# Designing a minibinder for a PEGA domain-containing protein

The binder covers a patch of strands and neighbouring loops on a PEGA domain-containing protein from the PVC group, where hydrophobic side chains lie among charged ones.

Target: MKKNTLAWAGLLTLLTAIFGCNYDDDDFDHNPPPGMGCIIVNNNTANDIRVFVNGIATNNTDDADWEAYDMKPGVYRVVLEERHGDRSYRDDIDVIENRRTILDVTTDAVRRDRYDVYLYFD

Starting binder, 64 residues: FKVNLDLPEDDKEFVENMLNYLAEYGDEEDEEFVFDMIKEELADAGVSEGEIQKVIDDFLAAAQ

Here is the predicted structure of the unmutated complex.
């Protein structure tokens, strides 16, 4: 009788799909339009962040929140300014077609003059 | 406002955009931040401290 074989094969496929879903990298409810990328500033700090892209100001990223900025693929000079504080960040950031460039921003409670930025793509 | 330095165009564009932001939209908090950021950017690009200060002085004069 081969009927249990079909159910067993279906179970294996489901387990594979579950593991694929468990590799979920969708921490943010935003994806760039087709052919573009985006920068996501994820503000895990107590202060708002003013974001500049190539020296052009954008909306602030509120404390304990995130913002996304869609743009063509390329390299952008990103600046983060701590509002009502002294922290800053500056770097050249890659924006990749159909991917998100994530800046996870935290602070060191002892060092009041810098952000800790973890950059990754997903 | 235009920066008259022998720099890569990306560096000039960045500095000019930051200064123009300060002139048009910047608040009290932004002045120190923008000037400090520009000093770091220009120093990283190899501009002497005297030339950096001249850029800032020229901007302040133009903003009058």
């Amino acid at each position: 009788m081969k009927k249990n074989t079909l159910a067993w094969a279906g179970l294996l496929t489901l387990l594979t799909a579950i593991f694929g879903c468990n590799y979920d990298d969708d921490d943010f409810d935003h994806n760039p339009p087709p052919g573009m990328g985006c920068i996501i500033v994820n503000n895990n700090t107590a202060n708002d962040i003013r974001v500049f892209v190539n020296g052009i100001a954008t909306n602030n990223t509120d404390d304990a929140d995130w913002e996304a900025y869609d743009m063509k693929p390329g390299v952008y000079r990103v600046v983060l300014e701590e509002r009502h504080g002294d922290r800053s960040y500056r770097d050249d950031i890659d924006v990749i077609e159909n991917r998100r460039t994530i800046l996870d921003v935290t602070t060191d409670a002892v060092r009041r003059d810098r952000y800790d930025v973890y950059l990754y793509f997903d | 406002f235009k920066v008259n330095l022998d720099l890569p165009e990306d560096d000039k564009e960045f500095v000019e955009n930051m200064l123009n932001y300060l002139a048009e939209y910047g608040d009290e908090e932004d002045e120190e931040f923008v000037f400090d950021m520009i000093k770091e950017e220009l120093a990283d690009a190899g501009v002497s401290e005297g030339e950096i200060q001249k850029v800032i002085d020229d901007f302040l004069a133009a903003a009058q």

Structures and outcomes here are all computed, so each verdict on binding is a prediction, not a measurement. Every trial mutates the template, meaning the best binder so far.

## Trial 1

Q: In the binder's second helix, M37 rests on the target's V79 and R90, and E41 forms salt bridges with its R77 and R90. Is predicted binding gained or reduced with M to L at position 37 and E to L at position 41?

A: Gained, and this becomes the template. L37 keeps both contacts, while L41 only grazes the arginines. Leucine may suit V79 well enough to offset the lost bridges, but neither mutation is tested alone.

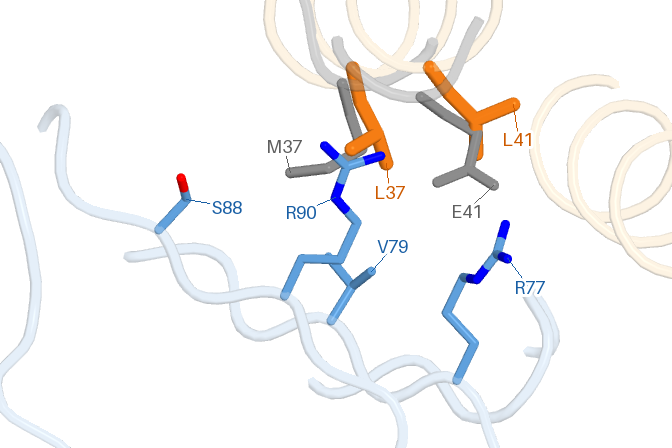
Mutations at binder positions 37 and 41 near target R77, V79 and R90, with old side chains gray, new ones orange and target residues blue. Here and below, any dashes link polar atoms that lie close in one sampled model; the text counts only contacts that most of the models share.

## Trial 2

Q: Binder F14, in the first helix, covers target N54, G55, R77 and V79; D27 and E29 pair with target R83. Is the predicted effect enhancing, neutral or detrimental for F to H at position 14, D to N at 27, E to D at 29 and L to Y at 41?

A: Strongly detrimental, with no reliable pose. A more polar ring and a lost negative charge are both plausible causes.

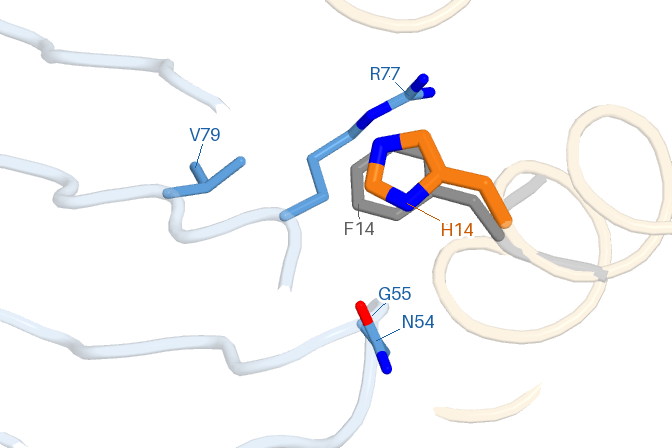
F to H at position 14, overlaid on the template's pose, near target N54, G55, R77 and V79.

## Trial 3

Q: Binder D11 pairs with target R77, and F33 lies against target V79, E81 and S88. Would D to W at position 11 and F to Y at 33 be expected to raise or lower binding?

A: Lower it sharply. The model cannot place the binder confidently. Losing an acid beside R77 may hurt, as may the added hydroxyl.

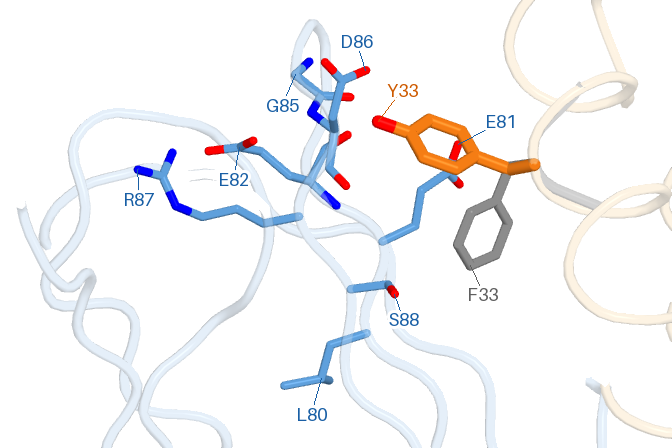
F to Y at position 33, overlaid on the template's pose, near target E81 and S88.

## Trial 4

Q: Binder N17 hydrogen-bonds to the backbone of target N54. Is predicted binding tighter or looser with N to W at position 17, plus F to T at 14, D to Y at 27 and F to K at 33?

A: Far looser, with no dependable pose. Removing both phenylalanines probably strips much of the cover from target V79.

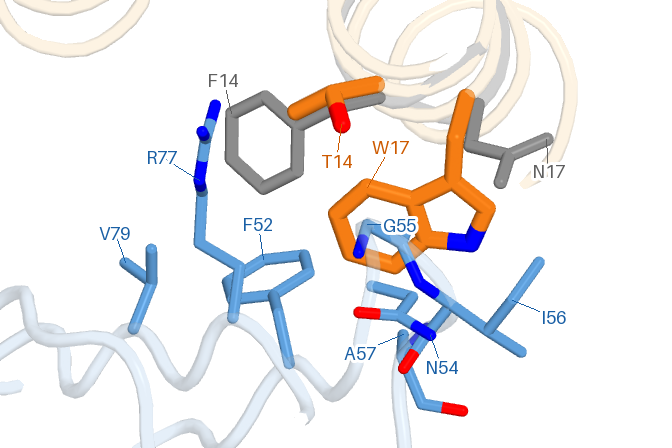
N to W at position 17 and F to T at 14, overlaid on the template's pose, near target N54, G55 and V79.

## Trial 5

Q: Binder E29 pairs with target R83 and hydrogen-bonds to target H84, while L37 touches target V79 and R90. Do E to D at position 29 and L to N at 37 gain or lose predicted affinity?

A: They lose a great deal. D29 makes no lasting contact, and N37 only brushes its neighbours. Aspartate seems too short to reach the loop, and asparagine too polar for valine.

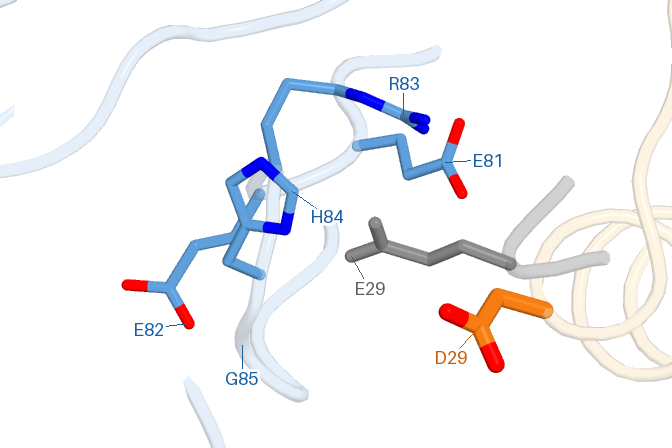
E to D at position 29 near target R83 and H84.

## Trial 6

Q: Binder Y21 hydrogen-bonds to target R50 and rests on target F52 and A57; binder E40 and D44 pair with target R90. True or false: Y to N at position 21, E to L at 40, L to M at 41 and D to Q at 44 barely change predicted binding.

A: False; it deteriorates badly, and the pose is uncertain. The missing ring or the loss of two acids near R90 could be responsible.

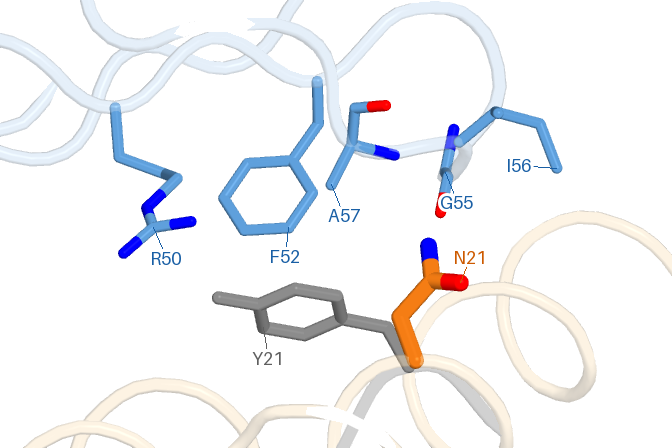
Y to N at position 21, overlaid on the template's pose, near target R50, F52 and A57.

## Trial 7

Q: Binder F14 covers target V79, while E29 and D44 pair with target arginines. Is predicted binding gained or reduced with F to L at position 14, E to N at 29, L to G at 41 and D to R at 44?

A: Greatly reduced, with no trustworthy pose. R44 may repel target R90, and glycine may loosen the helix.

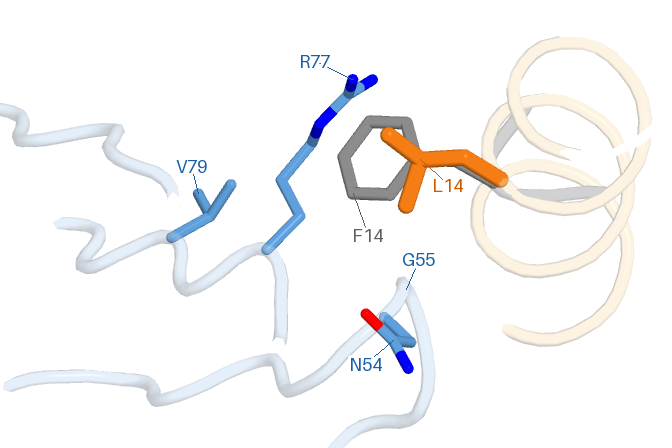
F to L at position 14, overlaid on the template's pose, near target N54, G55, R77 and V79.

## Trial 8

Q: Binder M18 sits on target F52 and G55, and L37 on target V79 and R90. How would the predicted effect of M to F at position 18 and L to Y at 37 be classified?

A: Strongly detrimental. Both rings keep the same partners, so the contacts do not explain the drop.

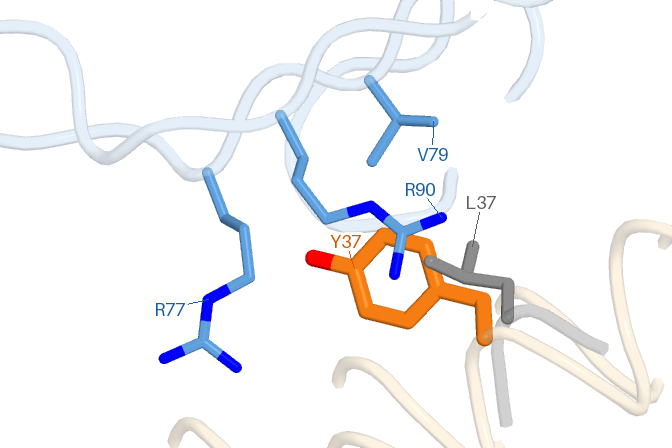
L to Y at position 37 near target V79 and R90.

## Trial 9

Q: Binder N17 lies against the target's N54, G55 and I56, and L41 skims its arginines. Would N to F at position 17 and L to N at 41 be expected to raise or lower binding?

A: Lower it steeply, with no convincing pose. Phenylalanine cannot make asparagine's hydrogen bond to the target backbone, which may contribute.

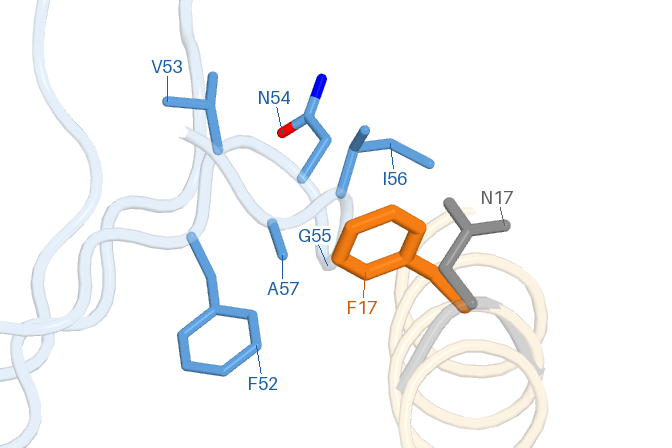
N to F at position 17, overlaid on the template's pose, near target N54, G55 and I56.

## Trial 10

Q: Binder Y21 hydrogen-bonds to target R50, while D36 has no stable partner. Is predicted binding tighter or looser with Y to F at position 21 and D to L at 36?

A: Tighter, so both mutations enter the template. F21 nestles against target R50, F52 and A57, and binder D30 now leans on R50 too. The hydroxyl appears dispensable, although L36, still away from the target, might help by stabilizing its helix.

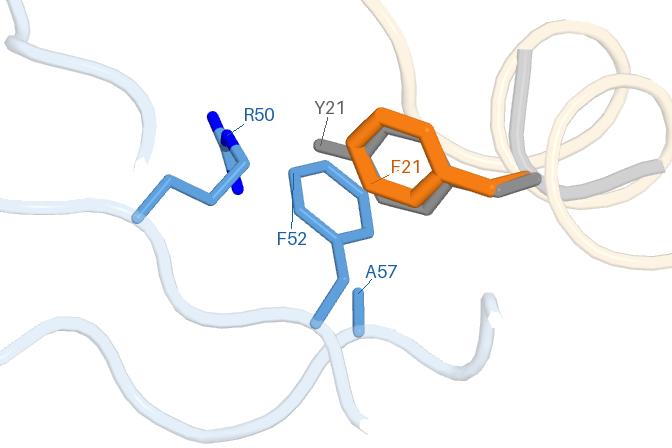
Y to F at position 21 near target R50, F52 and A57.

## Trial 11

Q: Binder F14 and L37 share target V79, while E40 and D44 pair with target R90. Is predicted affinity gained or lost with F to V at position 14, L to F at 37, E to I at 40 and D to E at 44?

A: Neither; it is about the same, and the template stays. V14 loses target G55 and V79, and I40 loses R90. F37 and E44 keep their partners, and binder M18 gains a backbone hydrogen bond to G55, perhaps compensating.

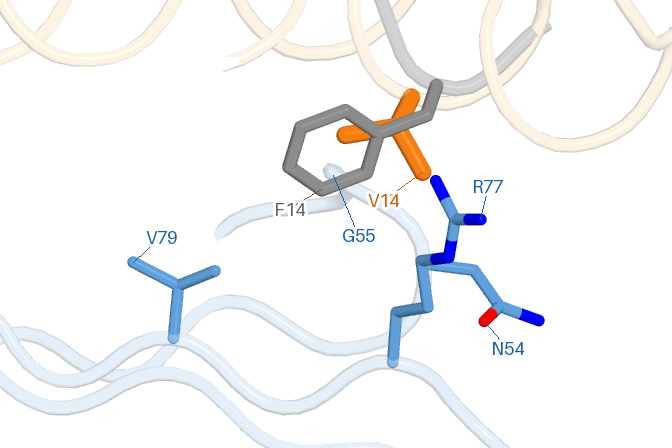
F to V at position 14 near target N54, G55, R77 and V79.

## Trial 12

Q: Binder F21 covers target F52, and E29 holds the target loop from R83 to G85. True or false: F to M at position 21 and E to F at 29 leave predicted binding nearly unchanged.

A: False; it falls heavily, and no pose is secure. Phenylalanine can replace none of glutamate's polar bonds, and methionine lacks a flat ring.

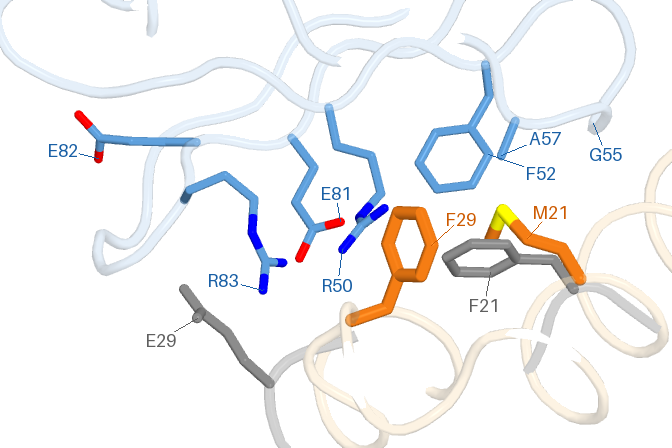
E to F at position 29 and F to M at 21, overlaid on the template's pose, near target F52 and R83.

## Trial 13

Q: Binder L41 grazes target R77, and E51, in the third helix, has no stable partner. Is predicted binding gained or reduced with L to E at position 41 and E to D at 51?

A: Reduced. E41 regains its bridges to target R77 and R90, but binder E29 loses some contact with target R83 and G85, and binder D30 stops leaning on target R50. Those losses may outweigh the bridges.

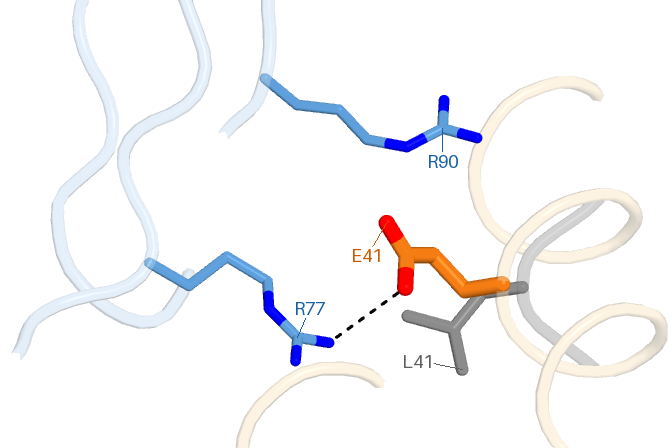
L to E at position 41 near target R77 and R90.

## Trial 14

Q: Binder K2 makes no lasting target contact, and L41 makes little. Is the predicted effect of K to R at position 2 and L to E at 41 enhancing, neutral or detrimental?

A: Detrimental. Both bridges return, and binder D30 again loses its packing on target R50. Restoring the bridges is apparently not enough.

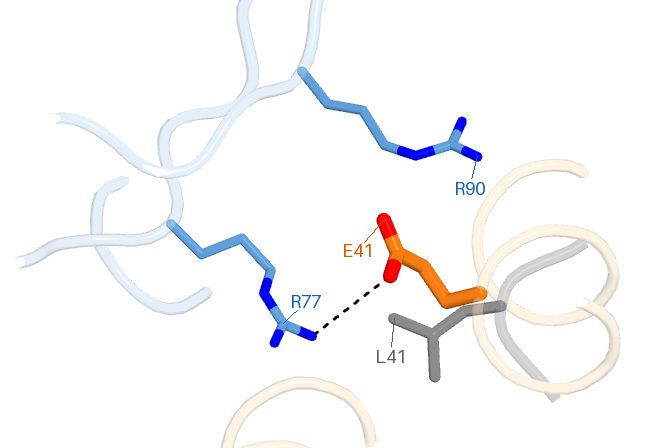
L to E at position 41 beside target R77 and R90.

## Trial 15

Q: Binder K12 and Y25 have no stable partners, E40 pairs with target R90, and L41 skims target R77. Would K to R at position 12, Y to E at 25, E to L at 40 and L to E at 41 be expected to raise or lower binding?

A: Raise it, and all four join the template. E41 bridges both arginines, binder D10 gains a bridge to R77, and E25 brushes target A57. Binder positions 37 and 40 lose R90. Glutamate may work better at 41 without a neighbouring acid at 40, but the other mutations could also account for the gain.

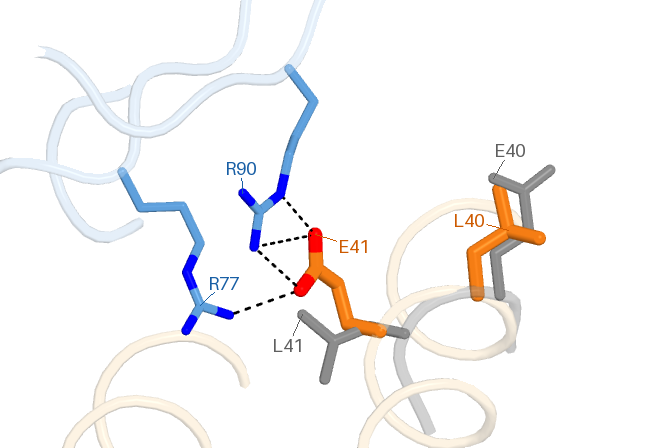
L to E at position 41 and E to L at 40 near target R77 and R90.

## Trial 16

Q: Binder F33 rests on target V79, E81 and S88, while Q64 has no stable partner. Is predicted binding tighter or looser with F to Y at position 33 and Q to R at 64?

A: Much looser. Y33 keeps the same partners and R64 finds none, but binder E29 loses its hydrogen bond to target G85. With trial 3, this suggests the hydroxyl fits poorly.

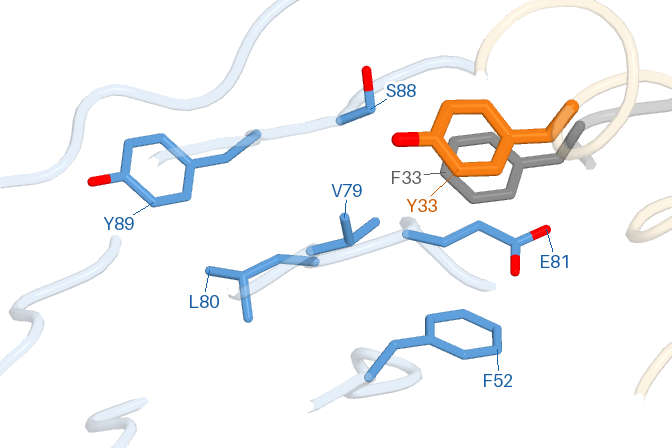
F to Y at position 33 near target V79, E81 and S88.

## Trial 17

Q: Binder D27, in a loop, pairs with target R83, and F33 covers target V79. Do D to S at position 27 and F to N at 33 gain or lose predicted affinity?

A: They lose heavily. S27 lets go, N33 only grazes target E81, and binder E29 loses part of its hold. Small polar residues probably supply neither the charge nor the packing needed here.

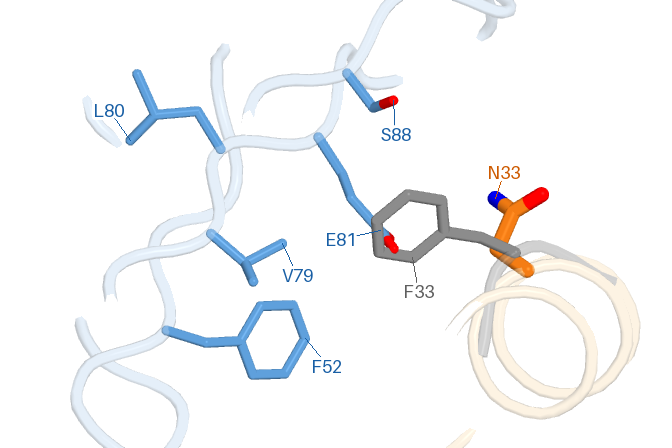
F to N at position 33 near target V79, E81 and S88.

## Trial 18

Q: Binder D30 bridges target R50 and R83, and E41 bridges target R77 and R90. True or false: D to E at position 30 and E to S at 41 change predicted binding very little.

A: False; it deteriorates sharply. All four bridges vanish, as do those of binder D10 and D27, though binder D44 picks up R90. E30 remains near the like-charged target E81, suggesting that side-chain length matters as well as charge.

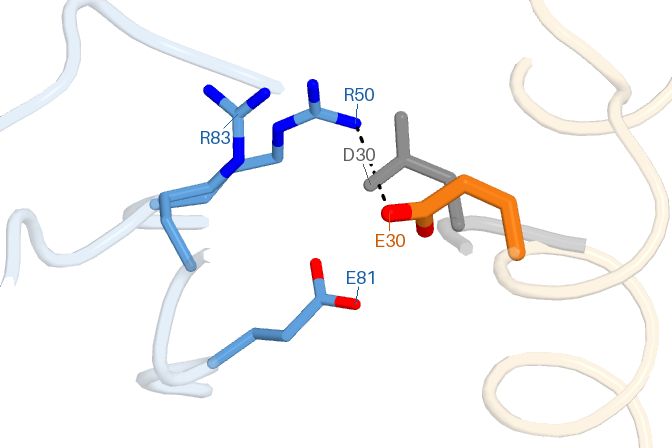
D to E at position 30 near target R50, E81 and R83.

## Trial 19

Q: Binder D10, D11 and F14 meet target R77, and E29 holds the target's R83 loop. Is predicted binding gained or reduced with D to Y at position 10, D to E at 11, F to M at 14 and E to A at 29?

A: Greatly reduced. Y10 hydrogen-bonds to target N54, R77 and D92, and E11 keeps its bridge. However, M14 loses target G55 and V79, and A29 loses the loop. Valine at 14 shed the same contacts in trial 11 without an overall drop, making A29 the likelier cause.

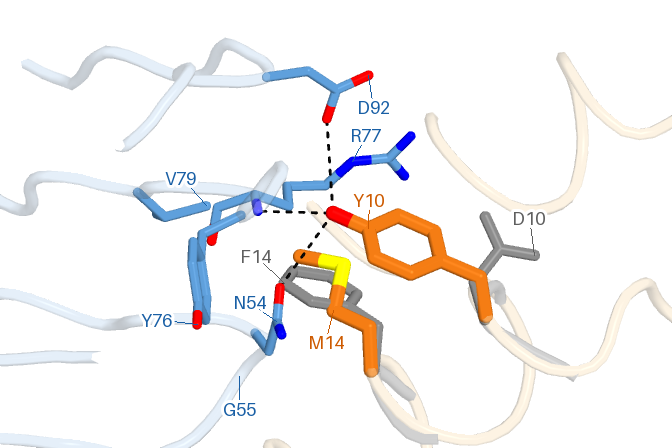
F to M at position 14 and D to Y at 10 near target N54, R77 and D92.

## What this target wants

The best design comes from trial 15, with a confidently modelled interface and far better predicted binding than the start.

Final binder: FKVNLDLPEDDREFVENMLNFLAEEGDEEDEEFVFLLIKLELADAGVSEGEIQKVIDDFLAAAQ

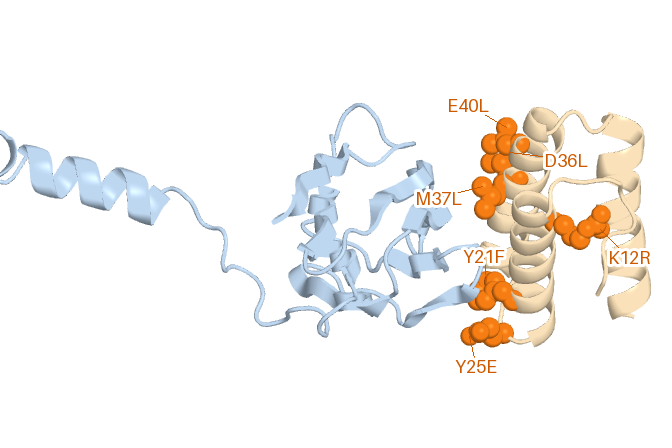
The final complex, with the target pale blue, the binder pale orange and side chains that differ from the start as orange spheres.

The predictions favor a hydrophobic centre: binder F14, M18, F21, F33 and L37 over the target's F52, G55, A57 and V79, with binder N17 bonding to the backbone of target N54. Positions 14 and 37 tolerate valine and phenylalanine in one combined variant.

Around that centre, they favor acids facing the target's arginines: binder D10 and D11 at R77, D27 and E29 at R83, and D30 at R50 and R83. Binder E41 bridges R77 and R90, though its benefit seems to depend on the surrounding sequence.

They disfavor replacing binder E29 or F33, lengthening D30, putting large rings at 17, or putting asparagine or tyrosine at 37. Every such variant fares much worse, although each also carries other mutations.